Designing a nanobody against a bacterial DUF523 domain-containing protein

Target, a DUF523 domain-containing protein: MITVSACLCGVNCRYDGRNSYHNALMEKLASEDFLPVCPEVLGGLSVPRTPARIIGGTGYNVLKGTARVINDKGRDVTGAFLKGAFAVLAILQEHSVSRCYVKDKSPSCGFGKGSLANNRITGVCSALLDQKGIQVIEIPSEK

Starting nanobody, numbered sequentially: DVQLQASGGGSVQAGGSLRLSCVASQNISDFFLMGWYRQVPGSQRERVALIVENFIKYAGSVEGRFTISRDNAKNSIYLQMNNLKPEDSAVYYCRAYSIGSYWGQGTQVTVSS

Predicted starting complex, target first:
């Protein structure tokens, strides 16, 4: 069993109510048993929603309590991001998932660990999964 | 507190059909993902069908025979099971995901040859 960021599967769960359907990935996974997940929606955030970013570090810092997730209206949504990340982890643990595919450039799903590009970030959910030894594979947007 | 009530199980001969229903105690539009699982004694629960908005995925063993659907007005999801086989005999469960994960009570499906 694997998980995939739901927007890559064509689910309209992005902050703007759109998706990021990834044709090549969906073809690759056509015969696989996978579960679409969206940490932000699972954490109780709406669709659409105000976009957010991590302030004071990466998703690893948010897990340690030394950074926060603030949306563009200045509201602190750290709690929702943490709840969503742990909800995804619980799903993965129940299904013995060892691998997940995540969308790039997301404060929940981004996984820039080991990247040479300085504008890459590691989101709250991806950081949690990485710390738990789950293989996180970042999928850049098509276009 | 979320309650899921599955129903519509029963006995049928091979080649027959059944329709399972799962009614939620709250508005099902609040759930991110819903689905059907099944379990035979001594085995793990297996996922049969998933629905997330317009995204639908079936287990290979039931694709083309089973259809999941959603009716928001009735707070229900359904599983139409056609061309049933003895290996489809199991307890069927519905499941819903939001901030938490919830299981319905099971409903028994028995398919005789």
């Amino acid at each position: 069993m694997i998980t995939v960021s739901a927007c890559l599967c064509g689910v309209n769960c992005r902050y703007d109510g759109r998706n990021s359907y990834h044709n090549a990935l969906m073809e690759k996974l056509a015969s696989e048993d996978f579960l679409p997940v969206c940490p932000e929606v699972l954490g109780g955030l709406s669709v659409p929603r105000t976009p957010a970013r991590i302030i004071g570090g990466t998703g690893y810092n948010v897990l340690k309590g030394t950074a926060r997730v603030i949306n563009d209206k200045g509201r602190d949504v750290t709690g929702a991001f943490l709840k969503g990340a742990f909800a995804v982890l619980a799903i993965l643990q129940e299904h013995s998932v060892s691998r997940c595919y995540v969308k790039d450039k997301s404060p929940s799903c981004g996984f820039g660990k080991g990247s040479l590009a300085n504008n890459r970030i590691t989101g709250v959910c991806s950081a949690l999964l990485d710390q738990k030894g789950i293989q996180v594979i970042e999928i850049p947007s098509e276009k | 507190d979320v309650q899921l009530q599955a129903s519509g199980g029963g006995s049928v001969q091979a080649g027959g059909s059944l329709r399972l229903s799962c009614v939620a105690s709250q508005n099902i539009s609040d759930f991110f993902l819903m689905g059907w699982y099944r379990q035979v004694p001594g085995s793990q629960r297996e996922r049969v069908a998933l629905i997330v908005e317009n995204f639908i995925k079936y287990a290979g063993s039931v694709e083309g025979r089973f259809t999941i659907s959603r009716d928001n007005a009735k707070n229900s999801i359904y599983l139409q099971m056609n061309n049933l086989k003895p290996e489809d005999s199991a307890v069927y469960y519905c499941r819903a995901y939001s901030i938490g994960s919830y299981w319905g009570q099971g409903t028994q499906v028995t398919v005789s040859s």

All structures and binding effects here are computed predictions, not experimental measurements.

1. In the presence of Arg95 to Gly, in the binder's CDR3, predicted binding appears essentially unaffected. Arginine forms a salt bridge with target Glu94 and a hydrogen bond with target His95, while glycine keeps no stable contact. These bonds seem dispensable here, and the starting design remains the baseline.

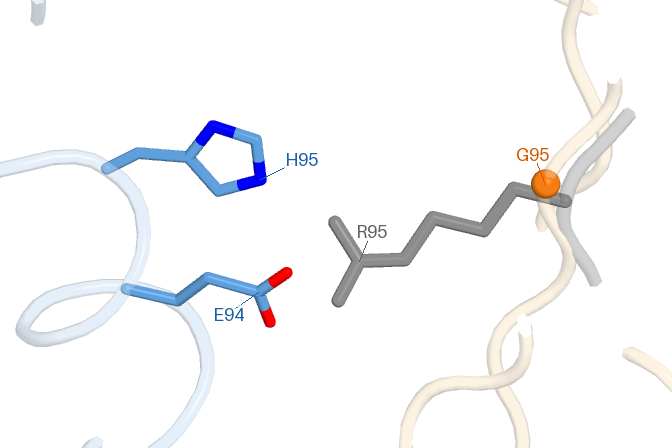
Arg95 to Gly beside target Glu94 and His95, with the old side chain gray, the new orange and the target blue. Dashes in these pictures mark polar contacts in a single prediction; the text goes by what most predictions agree on, which may be fewer bonds.

2. Phe32 to Leu in CDR1, with Val52 to Ile and Phe55 to Arg in CDR2, appears highly detrimental to predicted binding. In the baseline, Phe32 nestles among target Ala6, Val37, Cys38, Val41 and Leu42. Val52 meets target Val11, and Phe55 covers target Cys9, Val11, Phe34 and Pro36. The mutant cannot be placed reliably, plausibly because these nonpolar patches lose both rings.

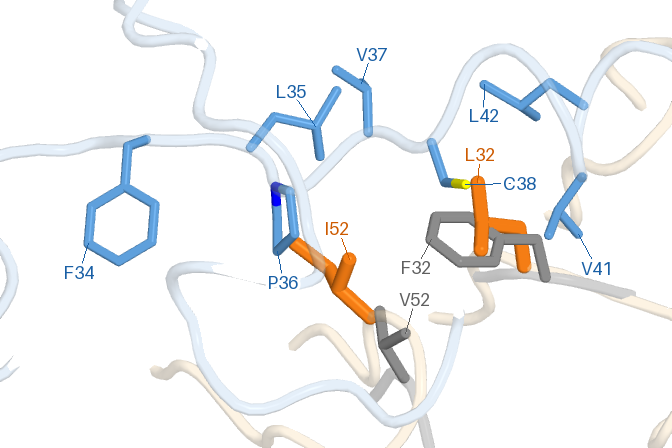
Phe32 to Leu and Val52 to Ile, overlaid on the baseline pose near target Pro36, Val37 and Leu42.

3. With Lys57 to Met in CDR2, plus Tyr97 to Ile and Ser98 to Val in CDR3, the modelled association seems to deteriorate. Lys57 donates a hydrogen bond to the target's Glu32 backbone, which methionine's side chain cannot do. Tyr97 rests on target Ile91, and Ser98 grazes target Leu42. The new arrangement is uncertain, and no single mutation can be blamed.

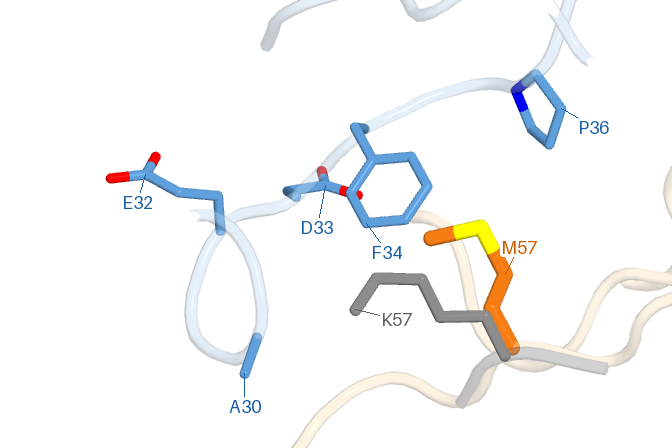
Lys57 to Met, overlaid on the baseline pose near target Glu32 and Phe34.

4. Once Leu33 to Trp is made in CDR1, the predicted interaction is strengthened. Leucine lies against target Leu35, whereas tryptophan only brushes target Pro36 and Ile91. The gain may be indirect: binder Tyr37 and Glu53 now hydrogen-bond to target His95 and the target's Asn12 backbone, respectively, and binder Tyr97 reaches target Leu42. This becomes the baseline.

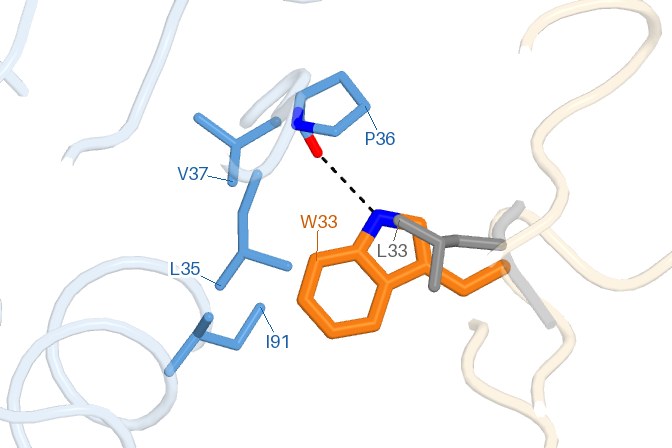
Leu33 to Trp near target Leu35, Pro36 and Ile91.

5. Arg95 to Ser with Ser98 to Val is predicted to be unfavorable for binding. Neither new residue holds the target, so the salt bridge to its Glu94 disappears. The hydrogen bonds gained in design 4 also go, and new ones from binder Asn54 and Ser101 apparently do not compensate.

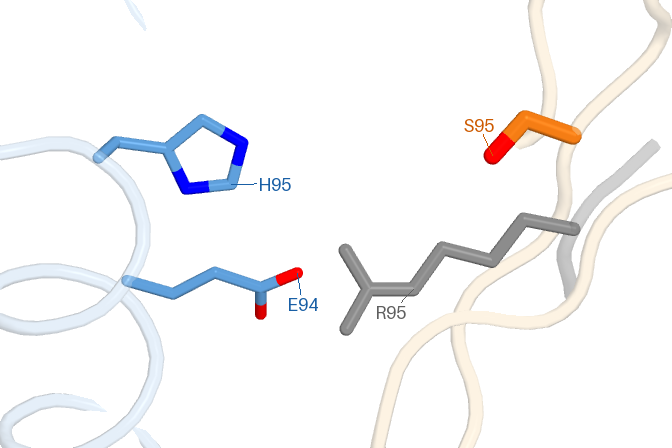
Arg95 to Ser near target Glu94 and His95.

6. In the presence of Phe32 to Tyr, Val52 to Ala and, in CDR3, Ile99 to Ala, predicted binding appears greatly diminished. Tyrosine adds a hydroxyl, while the alanines trim side chains that touch target Val11, Gly44 and Lys83. Without a dependable pose, the cause stays unresolved.

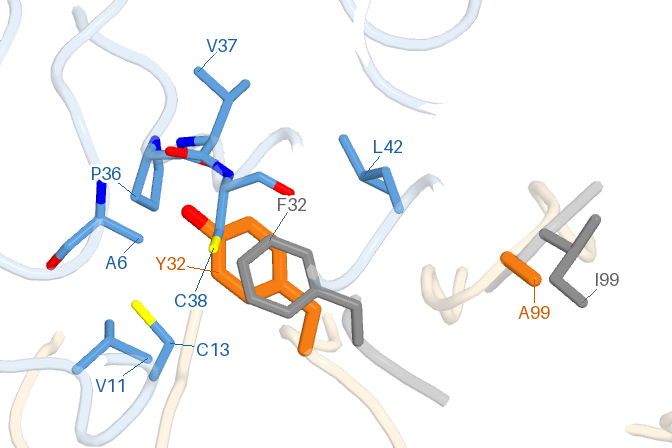
Phe32 to Tyr and Ile99 to Ala, with target Ala6, Cys38 and Leu42.

7. Phe32 to Leu alone appears highly detrimental to predicted binding. No convincing complex emerges. Leucine is still hydrophobic, so the patch around target Val37 and Val41 probably needs the broad, flat surface of a ring.

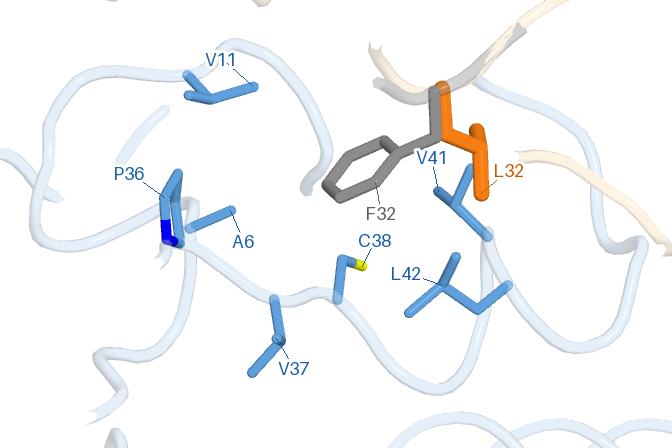
Phe32 to Leu, overlaid on the baseline pose near target Val37, Cys38 and Val41.

8. With Phe32 to Tyr and Val52 to Ala, the modelled association seems to deteriorate sharply. Whether packing around target Cys38 and Val11 survives is unclear, because placement is again uncertain. On this baseline, the pair is damaging even with binder Ile99 intact.

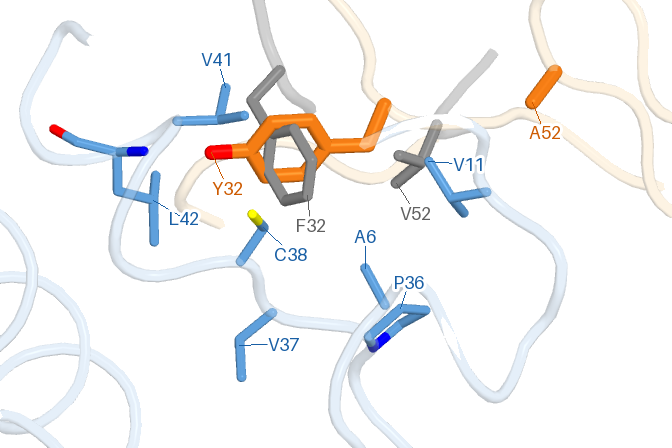
Phe32 to Tyr and Val52 to Ala near target Val11, Pro36 and Cys38.

9. Once Phe32 to Ile and, in CDR2, Glu53 to Ala are made, the predicted interaction is severely undermined. A branched side chain replaces the ring, and the glutamate that bonds to the target's Asn12 backbone is gone. No reliable pose results, and design 7 suggests that losing the ring could suffice.

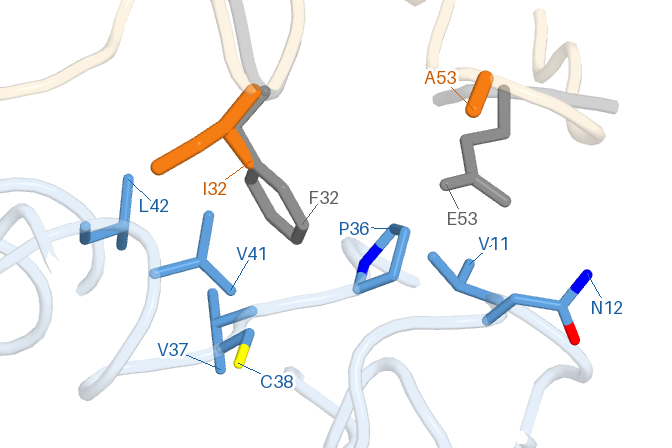
Phe32 to Ile and Glu53 to Ala near target Val11, Asn12 and Val37.

10. Tyr97 to Arg with Ser98 to Asp is predicted to be roughly neutral for binding. Arginine gives up target Leu42 but still leans on target Ile91, perhaps through its aliphatic stem. Aspartate, like serine, only skims target Leu42. The hydrogen bonds gained in design 4 vanish without evident cost, and the baseline stays.

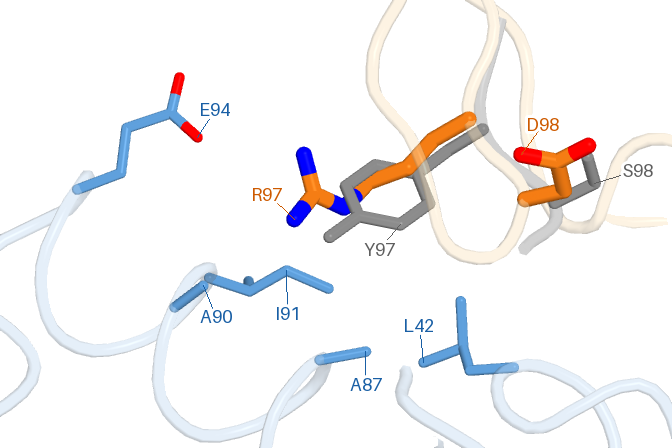
Tyr97 to Arg and Ser98 to Asp near target Leu42 and Ile91.

11. In the presence of Phe32 to Tyr, Trp33 to Leu and Val52 to Ala, predicted binding appears greatly enhanced. Tyr32 keeps phenylalanine's contacts, adds target Val11, and hydrogen-bonds to the target backbone at Pro36 and Cys38. Leu33 settles on target Pro36, Ala52 still meets target Val11, and binder Gly100 gains a backbone bond with target Leu42. Only binder position 33 differs from design 8, so bulky tryptophan may keep the other two residues from seating properly. A mutation's value can depend on its neighbors. This becomes the baseline.

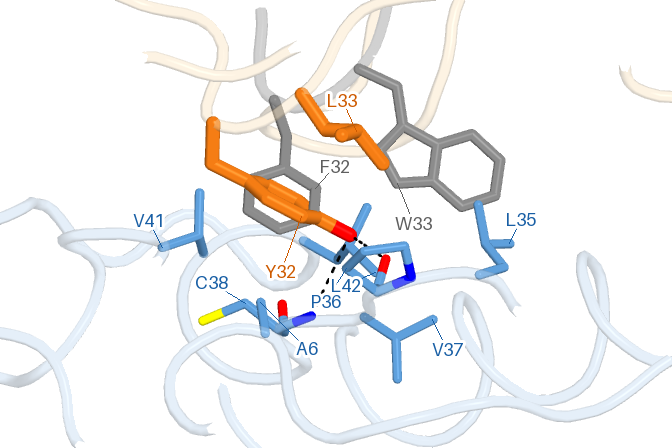
Phe32 to Tyr and Trp33 to Leu near target Pro36, Val37 and Cys38.

12. Phe55 to Met with Arg95 to Val appears highly detrimental to predicted binding. The ring over target Phe34 and Pro36 and the charge facing target Glu94 are removed, leaving the pose in doubt. Since design 1 tolerates losing that arginine, the ring is the likelier cause, though it is not tested alone.

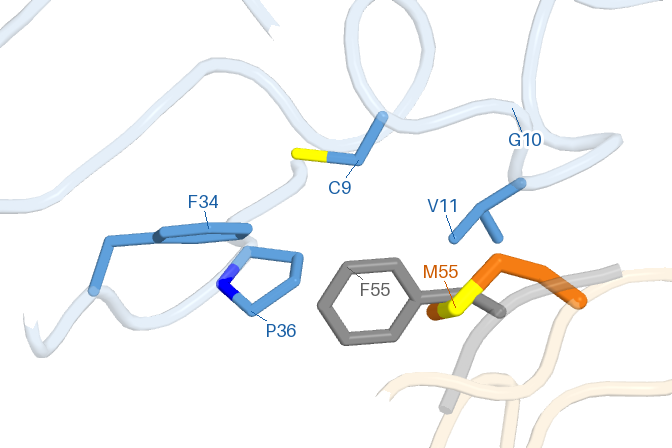
Phe55 to Met near target Cys9, Val11, Phe34 and Pro36.

13. With Lys57 to Gln, the modelled association seems to deteriorate sharply. Lysine hydrogen-bonds to the target backbone at Ala30 and Glu32. Glutamine still touches target Phe34 and bonds to its backbone instead, while binder Tyr32 loses its bond to target Pro36. A neutral amide probably serves clustered carbonyls less well than a charged amine.

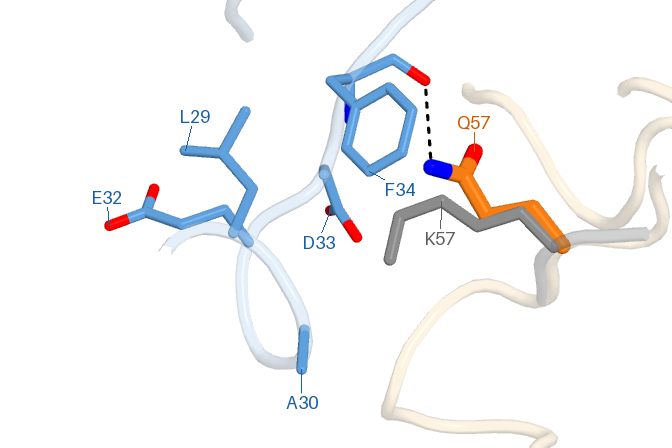
Lys57 to Gln near target Ala30, Glu32 and Phe34.

14. Once Tyr97 to Phe and Ile99 to His are made, the predicted interaction is strengthened. Phe97 keeps target Ile91 and trades target Leu42 for Leu35, a nonpolar setting suited to a plain ring. His99 retains contact with target Gly44 and adds a hydrogen bond to the target's Val41 backbone. Either mutation could contribute, and both enter the baseline.

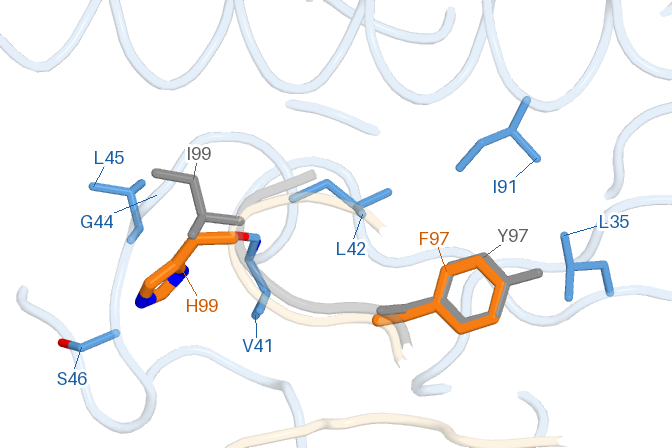
Tyr97 to Phe and Ile99 to His near target Leu35, Val41, Gly44 and Ile91.

15. Ser98 to Gly with His99 to Ile is predicted to be about neutral for binding. Gly98 preserves serine's backbone-to-backbone bond with target Leu42, which needs no side chain. Ile99 keeps target Gly44 but drops the bond to target Val41, suggesting that bond is not essential. The baseline is unchanged.

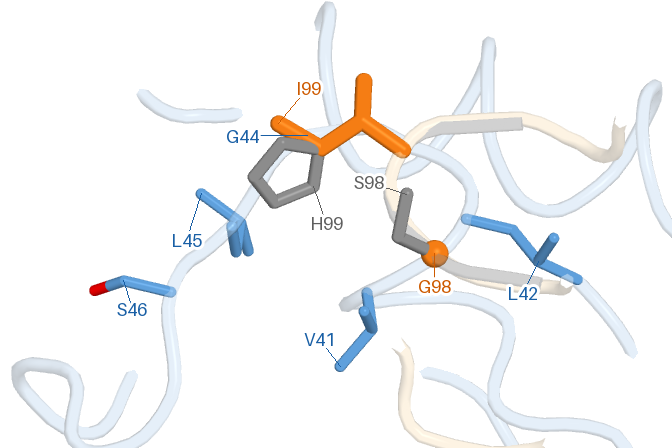
Ser98 to Gly and His99 to Ile near target Val41, Leu42 and Gly44.

16. In the presence of Lys57 to Asn, predicted binding appears greatly diminished. Here lysine bonds to the target backbone at Leu29, Ala30 and Glu32, whereas the shorter asparagine merely grazes target Phe34. Together with design 13, this suggests a need for lysine's reach, charge or both.

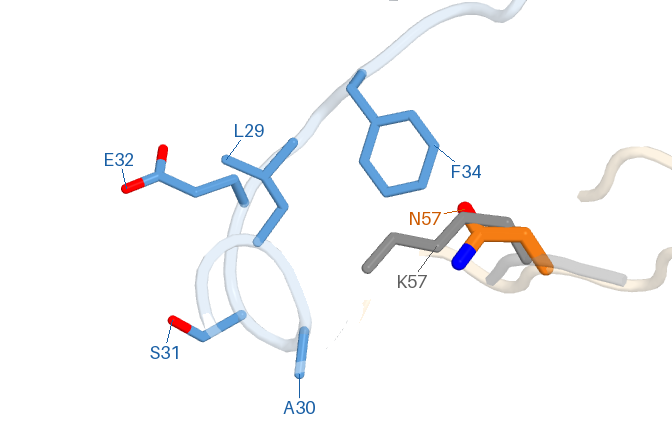
Lys57 to Asn near target Leu29, Ala30, Glu32 and Phe34.

17. Combining Arg95 to His, Ser98 to Tyr and His99 to Tyr appears highly detrimental to predicted binding. Tyr99 spreads over target Gly44, Leu45 and Ser46, but the salt bridge to target Glu94 and the bonds to target Val41 and Leu42 disappear. Binder Tyr32 also loses target Val37 and Leu42, so the added rings may disturb the neighboring patch.

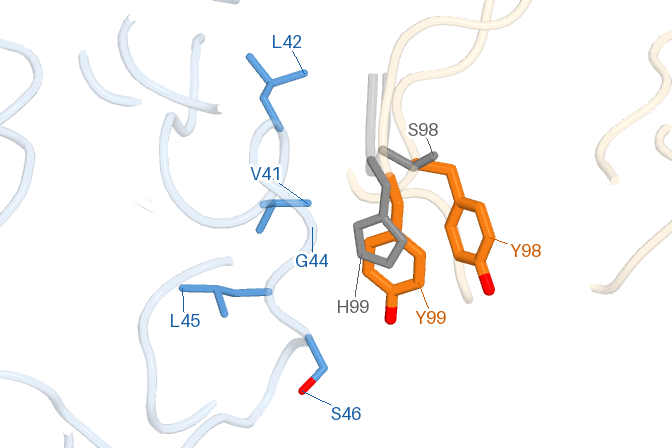
Ser98 to Tyr and His99 to Tyr near target Val41, Leu42, Gly44 and Ser46.

Design 14 is the best overall and is predicted, with a confidently modelled interface, to bind far better than the start. It carries Phe32 to Tyr, Val52 to Ala, Tyr97 to Phe and Ile99 to His.

Final sequence: DVQLQASGGGSVQAGGSLRLSCVASQNISDFYLMGWYRQVPGSQRERVALIAENFIKYAGSVEGRFTISRDNAKNSIYLQMNNLKPEDSAVYYCRAFSHGSYWGQGTQVTVSS

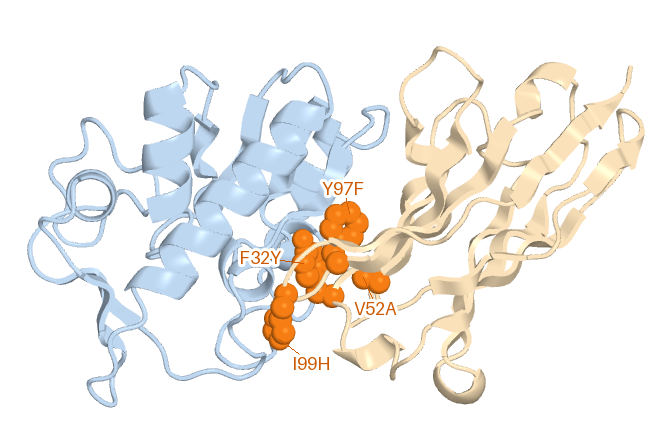
The final complex, with the target pale blue, the binder pale orange and side chains changed from the start as orange spheres.

The predictions favor an aromatic residue at binder position 32, against the patch around target Val37, Cys38 and Leu42. Tyrosine does best when accompanied by binder Leu33 and Ala52. They also favor binder Lys57 for the target's backbone around Ala30 and Glu32, and probably a ring at binder position 55 over target Phe34 and Pro36.

In CDR3, the favored pair is Phe97, against target Leu35 and Ile91, and His99, beside target Gly44, although this loop tolerates several substitutions. On the binder, the predictions argue against aliphatic residues at 32, neutral amides at 57, Trp33 alongside Tyr32 and Ala52, and tyrosines at 98 and 99 combined with His95.